An arginine on a loop stands out in an otherwise mostly helical site on the target, the Cyclin-D1-binding protein 1 homolog from Asterozoa. A 94-residue minibinder meets this site with its third and fourth helices. All structures and binding effects here are predictions, not experimental findings.

Target sequence: MASSQLDNIFDTFIENLDMVINKLKEEDSPRPTSPSYNLEDFWKKLGTAFESVSTEATKLAVWFSKPPLPKPDECQSLIASVEMSAIALVSAFYGLPKEKGVILRKGTRHAVTEVVEGMKALTKQIKDDHYHSSESQLRRTGNVWECCDAIKMLPRNNRDALLGVLRDAGGLVKDAVEELTELQETGGQSQGWEDLDPVISGTPSSDSNLQEEGWSEHDRTLLPPSMGLLKAAKSCVKKVSGAVRANGQWEEESLAAQLDDLGEIAERISPAADDMVMCLYPQIRHQDVRQNANKLAEVLLSLLDRTKTSHVAKEADNAWLTFLSKAVDHNLEKITHLTAPAPNDDT

Starting binder: MSPLEEFRSKLGPEARAEFDRLVAKLDDLKANAGKLSPREYSRKLVKNLLDFFIAVDIQQPVVVANSGDEGLSSDELNRKFQAILDEIQRKMAN

Structure prediction before any mutation:
Amino acid sequence: MASSQLDNIFDTFIENLDMVINKLKEEDSPRPTSPSYNLEDFWKKLGTAFESVSTEATKLAVWFSKPPLPKPDECQSLIASVEMSAIALVSAFYGLPKEKGVILRKGTRHAVTEVVEGMKALTKQIKDDHYHSSESQLRRTGNVWECCDAIKMLPRNNRDALLGVLRDAGGLVKDAVEELTELQETGGQSQGWEDLDPVISGTPSSDSNLQEEGWSEHDRTLLPPSMGLLKAAKSCVKKVSGAVRANGQWEEESLAAQLDDLGEIAERISPAADDMVMCLYPQIRHQDVRQNANKLAEVLLSLLDRTKTSHVAKEADNAWLTFLSKAVDHNLEKITHLTAPAPNDDT
Amino acid sequence: MSPLEEFRSKLGPEARAEFDRLVAKLDDLKANAGKLSPREYSRKLVKNLLDFFIAVDIQQPVVVANSGDEGLSSDELNRKFQAILDEIQRKMAN
């Protein structure tokens, strides 16, 4: 009977945490900006709210770590304290004005959401373990602590938030370049199964010939300009990151919005780079290669153009902006030529 | 002065109006508690509090620190904030 009462109490608690999470996932409806807003004070208040949630997670775990179980009244009081700490955390987040940058606000909102999700996961674990301590509960508690500690590494302004987006895109593009390099080195061959059937000696030499036929000779000509496009993507991210680091401004709304525009484009780079690599595995479909090359090139040219028209680009940046635009165009032109529809060729 | 009246007195006019609307919603919730399951009551309570605290910037008092105060730490202000919320919740439970 006490366990059944706890089940009802915990089910309501989980639903209330879900209500908080769902509110955080709704379309953003920020408060009107306070005239007294201070960014340093915001981060201090948010940090305090994260610490409060971390403390409440520990209290929740401790109360259920050993018998006797809390009485229903004690359990309700504990849960109310946890719910209030989650509400206070969300309230503190809403102190961040939208005018300080969408990238910054999205990343901060994500961190807050992860904390409340972690608390929900801990709560559900305690219930699923029938209110007895477990190793899984300790892991869930540690996860809440880690989510709360993430505040220490959050970017404090929209420039640093954008630099984070660019760093992530750069890493993923680097991975795509490495993946294509490895694919070139293997010739697109299948792996690892040659000895499944050790035939009487005299395995036909055709097996060695098949190892060399992953791509057609024509398809191999697509690899250099495709690698060129991926390397151009890597260079675009690196150079734009440098310009943002040197010249990016975040305090004025219009300047923060220019950083947001760059971030929106930059988030499209790694998916387009991945699609470019994936379409180069045998059996290559030339229409897909053409389509994905166009998509990647369009994203890169959009990034370069928006950088050029933004406050982060200075006159000294014109040379590399022009160079990279030409590099993207050059590789795209090569791919476009190599993927031209053959059926209409009357030669 | 009650903790709730003290809290209200520190709010600006727009935030006071929001607080008074919250109190009215909580009074209505309590008046209708007999028509609600405990689960429905708890969810409505949390929703009303969440909506209020999203709408209103409950800044810790700027420490122009009432010049005689030795400075309420952030922890002290959070504790007082939680105490006020606990008082609201306790009165709604009765």

Each candidate mutates the parent sequence, meaning the best binder so far.

## Candidate 1

Binder Val46 touches target Asn16, while binder Arg90 has no steady partner. Does V46F+R90E hold the target more tightly?

Prediction: Seemingly not; its grip stays similar, and the parent sequence stands. Phe46 additionally reaches target Met19, Val20, Glu83 and Ile87, but hydrogen bonds lost nearby may offset this.

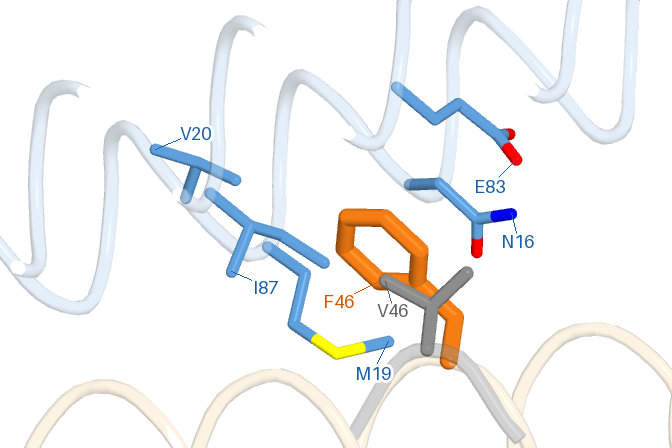
V46F (old side chain gray, new orange) with target Asn16, Met19 and Ile87 (blue). Throughout, dashed lines are the polar contacts of just the one model drawn; the discussion ignores those that don't recur across predictions.

## Candidate 2

Binder Val46 meets target Asn16, Ile54 rests against target Lys23, Val90 and Tyr94, and Ser74 grazes target Lys44 and Thr48. Should V46Y+I54E+S74T be avoided?

Prediction: Yes, modelled binding drops sharply. No reliable pose emerges to explain why, though a charge in Ile54's largely nonpolar surroundings could be costly.

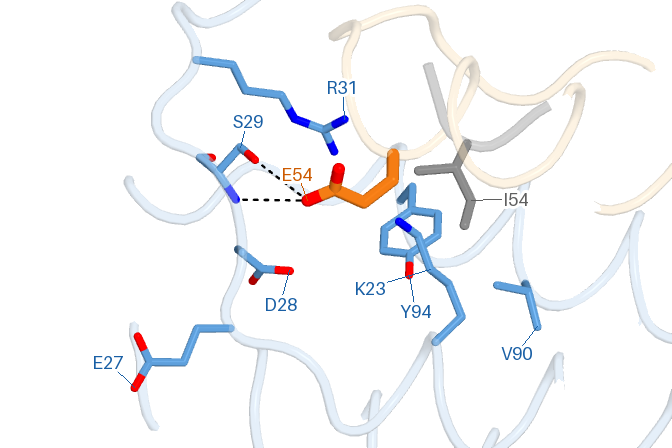
I54E with target Lys23, Val90 and Tyr94.

## Candidate 3

Binder Asp57 forms a salt bridge with target Arg31, and Phe81 contacts target Ala88. Does D57L+F81L make a weaker binder?

Prediction: Yes, a weaker binder is expected. The pose shifts, Leu57 meets target Ser91, and Leu81 scarcely reaches Ala88. Losing the charge pair or the ring's bulk may be responsible.

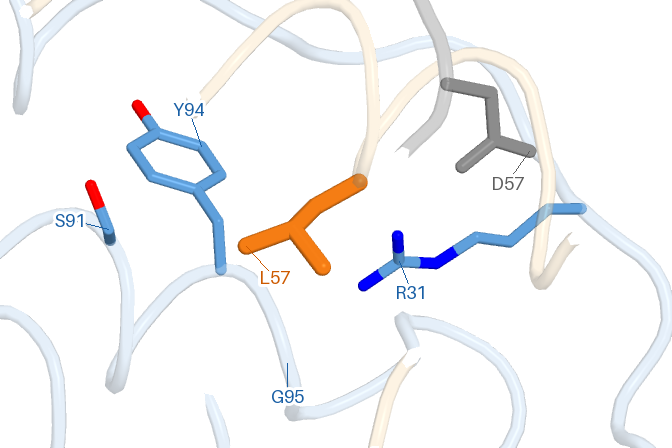
D57L with target Arg31 and Ser91, the old binder overlaid on the new pose.

## Candidate 4

Binder Val46 and Leu85 touch target Asn16 and Met84, respectively. After V46I+L85Y, does the binder attach better?

Prediction: No, computed attachment is about as before, so neither mutation is kept. Ile46 adds target Met19, Glu83 and Ile87, and Tyr85 adds target Ala80. Broader contact alone seems insufficient.

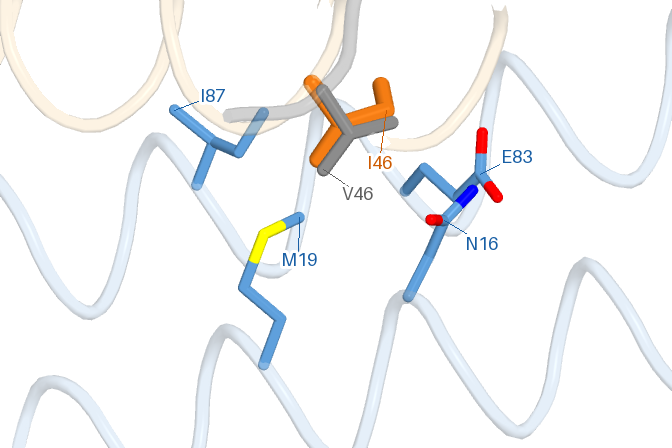
V46I with target Asn16, Met19, Glu83 and Ile87.

## Candidate 5

Binder Arg43 pairs with target Glu15 and, like binder Lys47, lies against target Met19. In which direction does R43E+K47E move binding?

Prediction: Steeply downward in the model. Glu47 still touches Met19, but Glu43 puts a negative charge beside Glu15, probably turning attraction into repulsion.

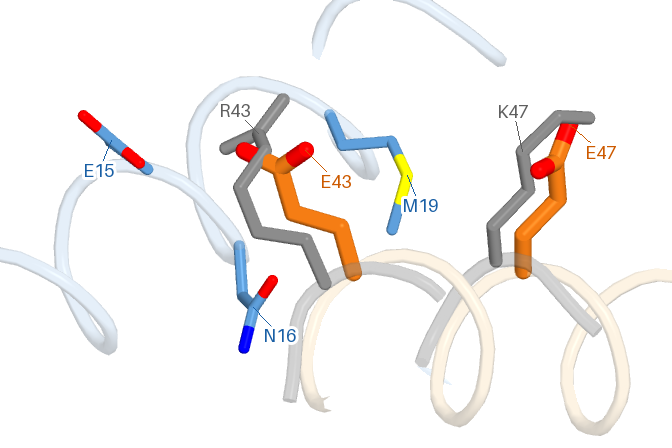
R43E+K47E with target Glu15, Asn16 and Met19.

## Candidate 6

Binder Ile54 contacts target Lys23, Val90 and Tyr94, and the backbones of binder Ile54 and Val56 hydrogen-bond to target Arg31. Is I54Y+V56E a downgrade?

Prediction: Yes, a large predicted downgrade. Glu56 gains a salt bridge to Arg31, but the pose moves, both backbone bonds vanish and Tyr54 loses Val90. The ring may fit poorly here.

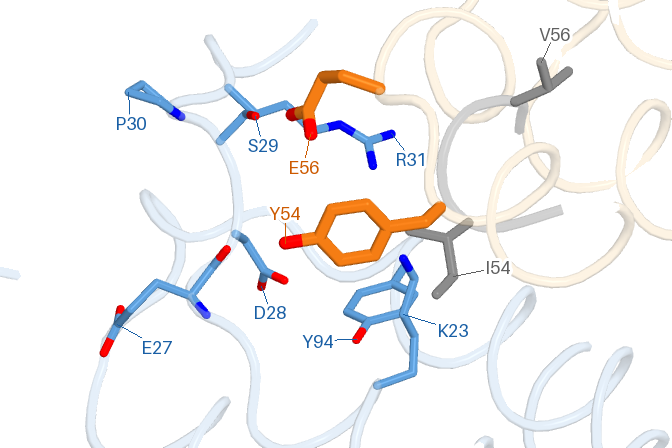
I54Y+V56E with target Lys23, Arg31 and Tyr94.

## Candidate 7

Binder Arg39 and Asp57 pair with target Glu15 and Arg31, respectively, while Gln59 brushes target Lys45. Does R39Q+D57F+Q59N hold on more tightly?

Prediction: Seemingly not; its modelled grip loosens. In a shifted pose, Gln39 retains target Thr12, Phe57 meets target Ser91, and Asn59 has no steady partner. Losing both salt bridges is a plausible cause.

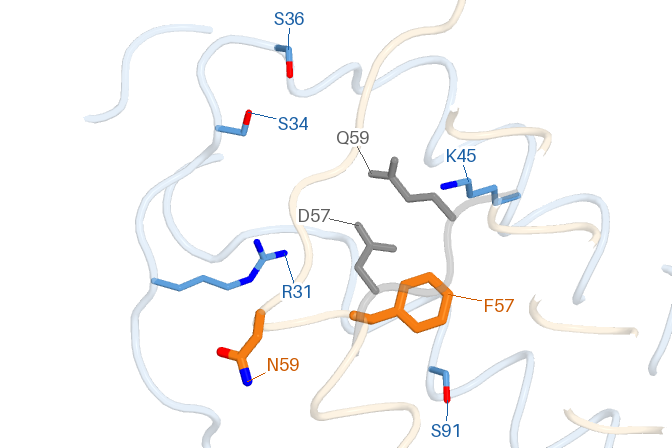
D57F+Q59N with target Arg31, Lys45 and Ser91.

## Candidate 8

Binder Val46 touches target Asn16, whereas binder Val62 and Leu77 make no lasting contact. Should V46F+V62Q+L77R be avoided?

Prediction: No, it boosts computed binding and becomes the parent sequence. Gln62 hydrogen-bonds to target loop residues Ser34 and Ser36, and Arg77 forms a salt bridge with target Asp41. Phe46 repeats its contacts from the neutral first candidate, suggesting that the new polar links matter.

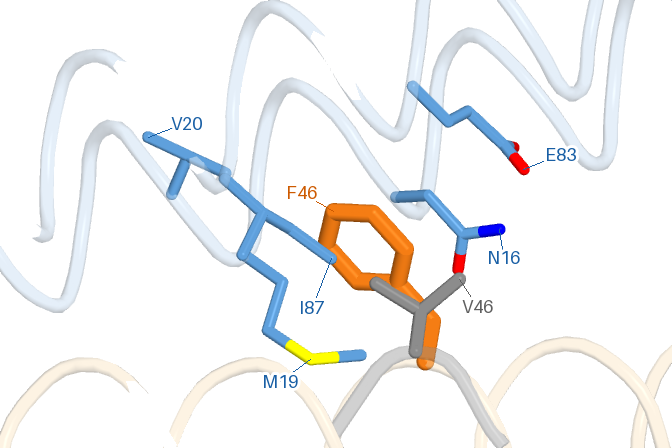
V46F with target Asn16, Met19, Val20, Glu83 and Ile87.

## Candidate 9

Binder Ala55 skims target Arg31, and Phe81 now lies against target Ala88 and Ser91. Does A55F+F81E make a weaker binder?

Prediction: Not weaker; stronger, in fact, in the model, and both mutations carry forward. The pose shifts and Glu81 pairs with target Lys45, while Phe55 has no steady contact. The charge pair likely helps, though its effect is not isolated.

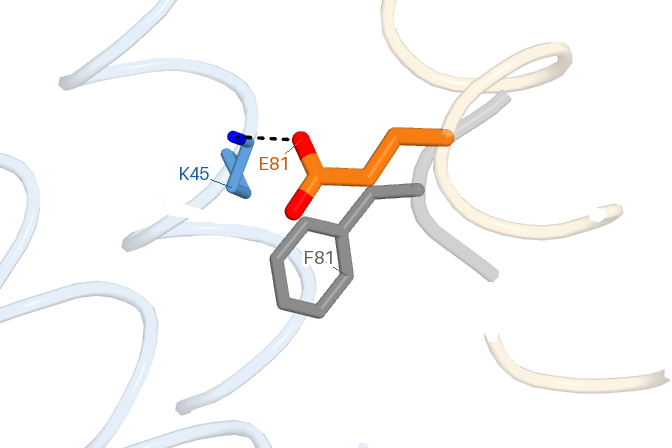
F81E with target Lys45, the old binder overlaid on the new pose.

## Candidate 10

Binder Ile58 leans on target Arg31, and Glu81 pairs with target Lys45. After I58E+E81W, does the binder attach better?

Prediction: No, expected attachment is about as before, and the parent sequence stays. Glu58 touches target Tyr94, and Trp81 lies against Lys45. New helix 4 contacts with target Glu40 and Asp41 may compensate for the lost salt bridge.

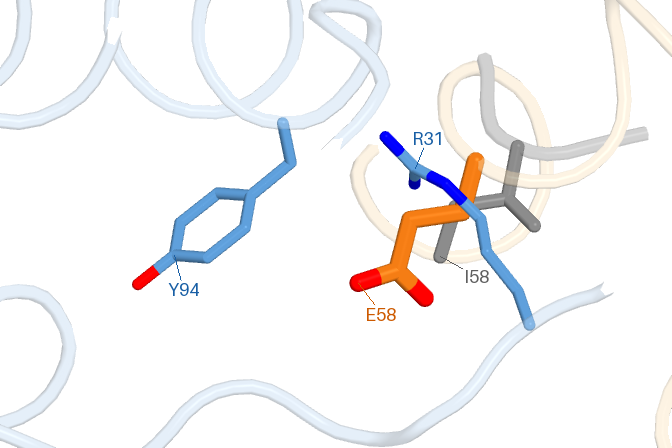
I58E with target Arg31 and Tyr94.

## Candidate 11

Binder Ile58 and Gln89 touch target Arg31 and Met84, respectively. Which way does I58D+Q89I move binding?

Prediction: No directional change is computed, so neither is kept. Asp58 forms a salt bridge with Arg31 and Ile89 retains Met84, but backbone hydrogen bonds to target Ser91 disappear, perhaps cancelling any gain.

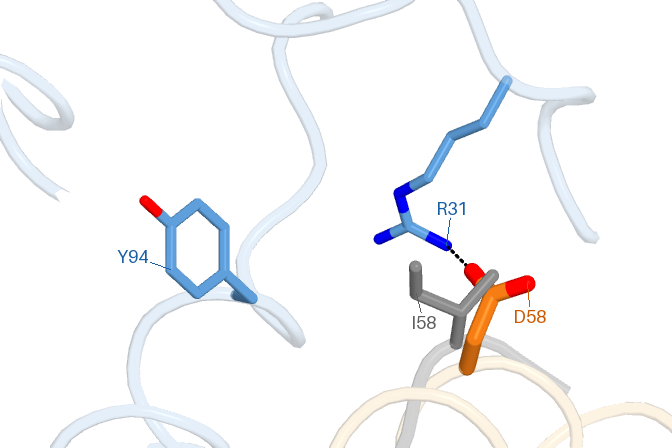
I58D with target Arg31 and Tyr94.

## Candidate 12

Binder Phe53 covers target Met84 and Ile87, and Arg77 pairs with target Asp41. Is F53N+R77Y a downgrade?

Prediction: No, essentially a lateral move in the model, and it is not adopted. Asn53 still touches Ile87, and Tyr77 rests against Asp41. Neither the original ring nor that salt bridge appears indispensable.

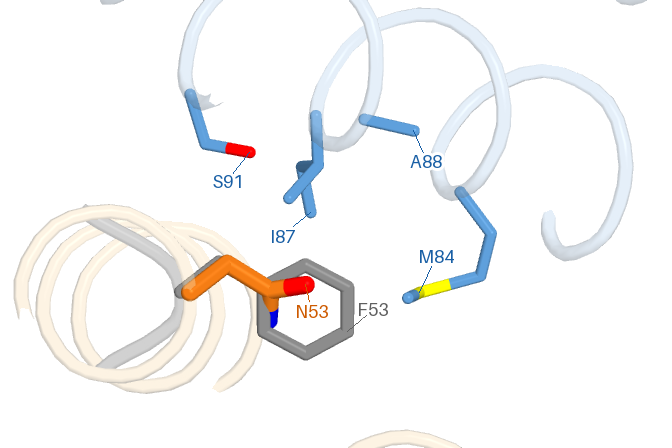
F53N with target Met84, Ile87 and Ser91.

## Candidate 13

Binder Ile54 now contacts target Ser91 and Tyr94, Arg77 pairs with target Asp41, and Gln89 touches target Met84. Does I54F+R77K+Q89I hold on more tightly?

Prediction: Seemingly not; its predicted grip loosens greatly. Phe54 reaches target Lys23, Ser29 and Arg31 in a shifted pose, while Lys77 and Ile89 lose their partners. The ring may push the binder out of position.

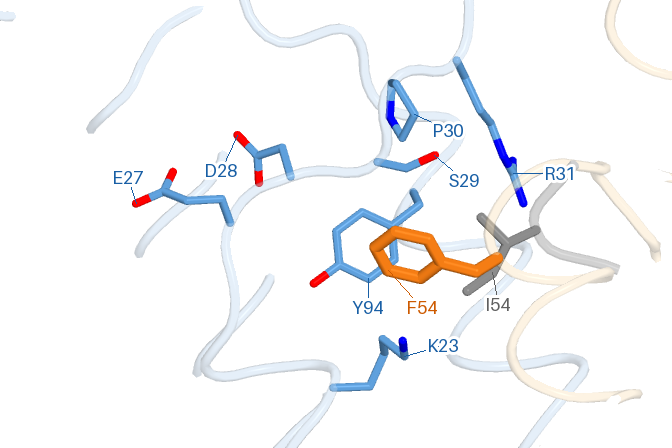
I54F with target Lys23, Ser29, Arg31 and Tyr94.

## Candidate 14

Binder Asp57 now pairs with target Lys45 and hydrogen-bonds to target Ser91, while binder Asn78 only grazes Lys45. Should D57H+N78I be avoided?

Prediction: No, it boosts modelled binding, and both mutations are kept. His57 hydrogen-bonds to Lys45 and touches target Ser91 and Ala92. Ile78 lies along target Asp41, Lys44 and Lys45. Together they may profit from covering the lysines' nonpolar stems while retaining a polar bond.

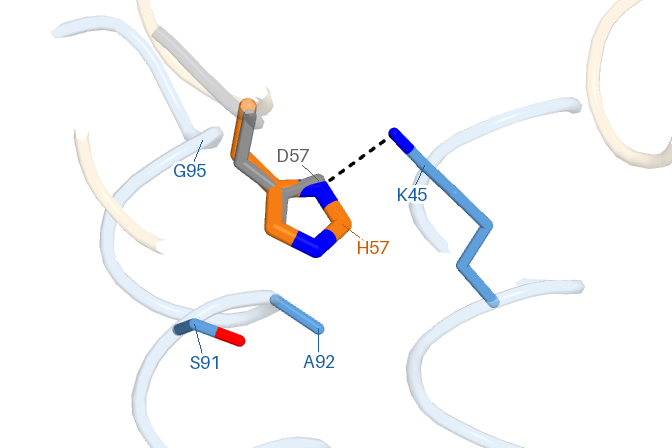
D57H with target Lys45, Ser91 and Ala92.

## What does this target want from a binder?

The best design carries V46F+A55F+D57H+V62Q+L77R+N78I+F81E. It is predicted to bind far better than the start, with a confidently modelled interface.

Final binder: MSPLEEFRSKLGPEARAEFDRLVAKLDDLKANAGKLSPREYSRKLFKNLLDFFIFVHIQQPQVVANSGDEGLSSDERIRKEQAILDEIQRKMAN

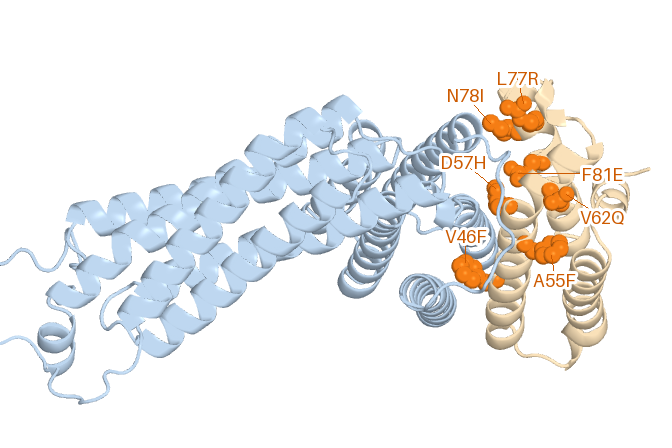
The final complex, with the target pale blue, the binder pale orange and mutated side chains as orange spheres.

On binder helix 3, the predictions favor arginines at 39 and 43 facing target Glu15. They favor nonpolar side chains at 46, 50 and 54 along target Met19, Ile87, Val90 and Tyr94, and a hydrogen-bonding one at 57. Binder Gln62 arrives with a gain, but its loop contacts are absent from the final interface.

On helix 4, they favor Arg77 opposite target Asp41 and Glu81 opposite target Lys45, with nonpolar Ile78 between them. Binder positions 53, 58, 77 and 81 nevertheless tolerate some alternatives.

The predictions argue against negative charge beside target Glu15, purely hydrophobic replacements at binder position 57, and acidic or aromatic replacements for binder Ile54. Because every candidate combines mutations, these preferences remain inferences.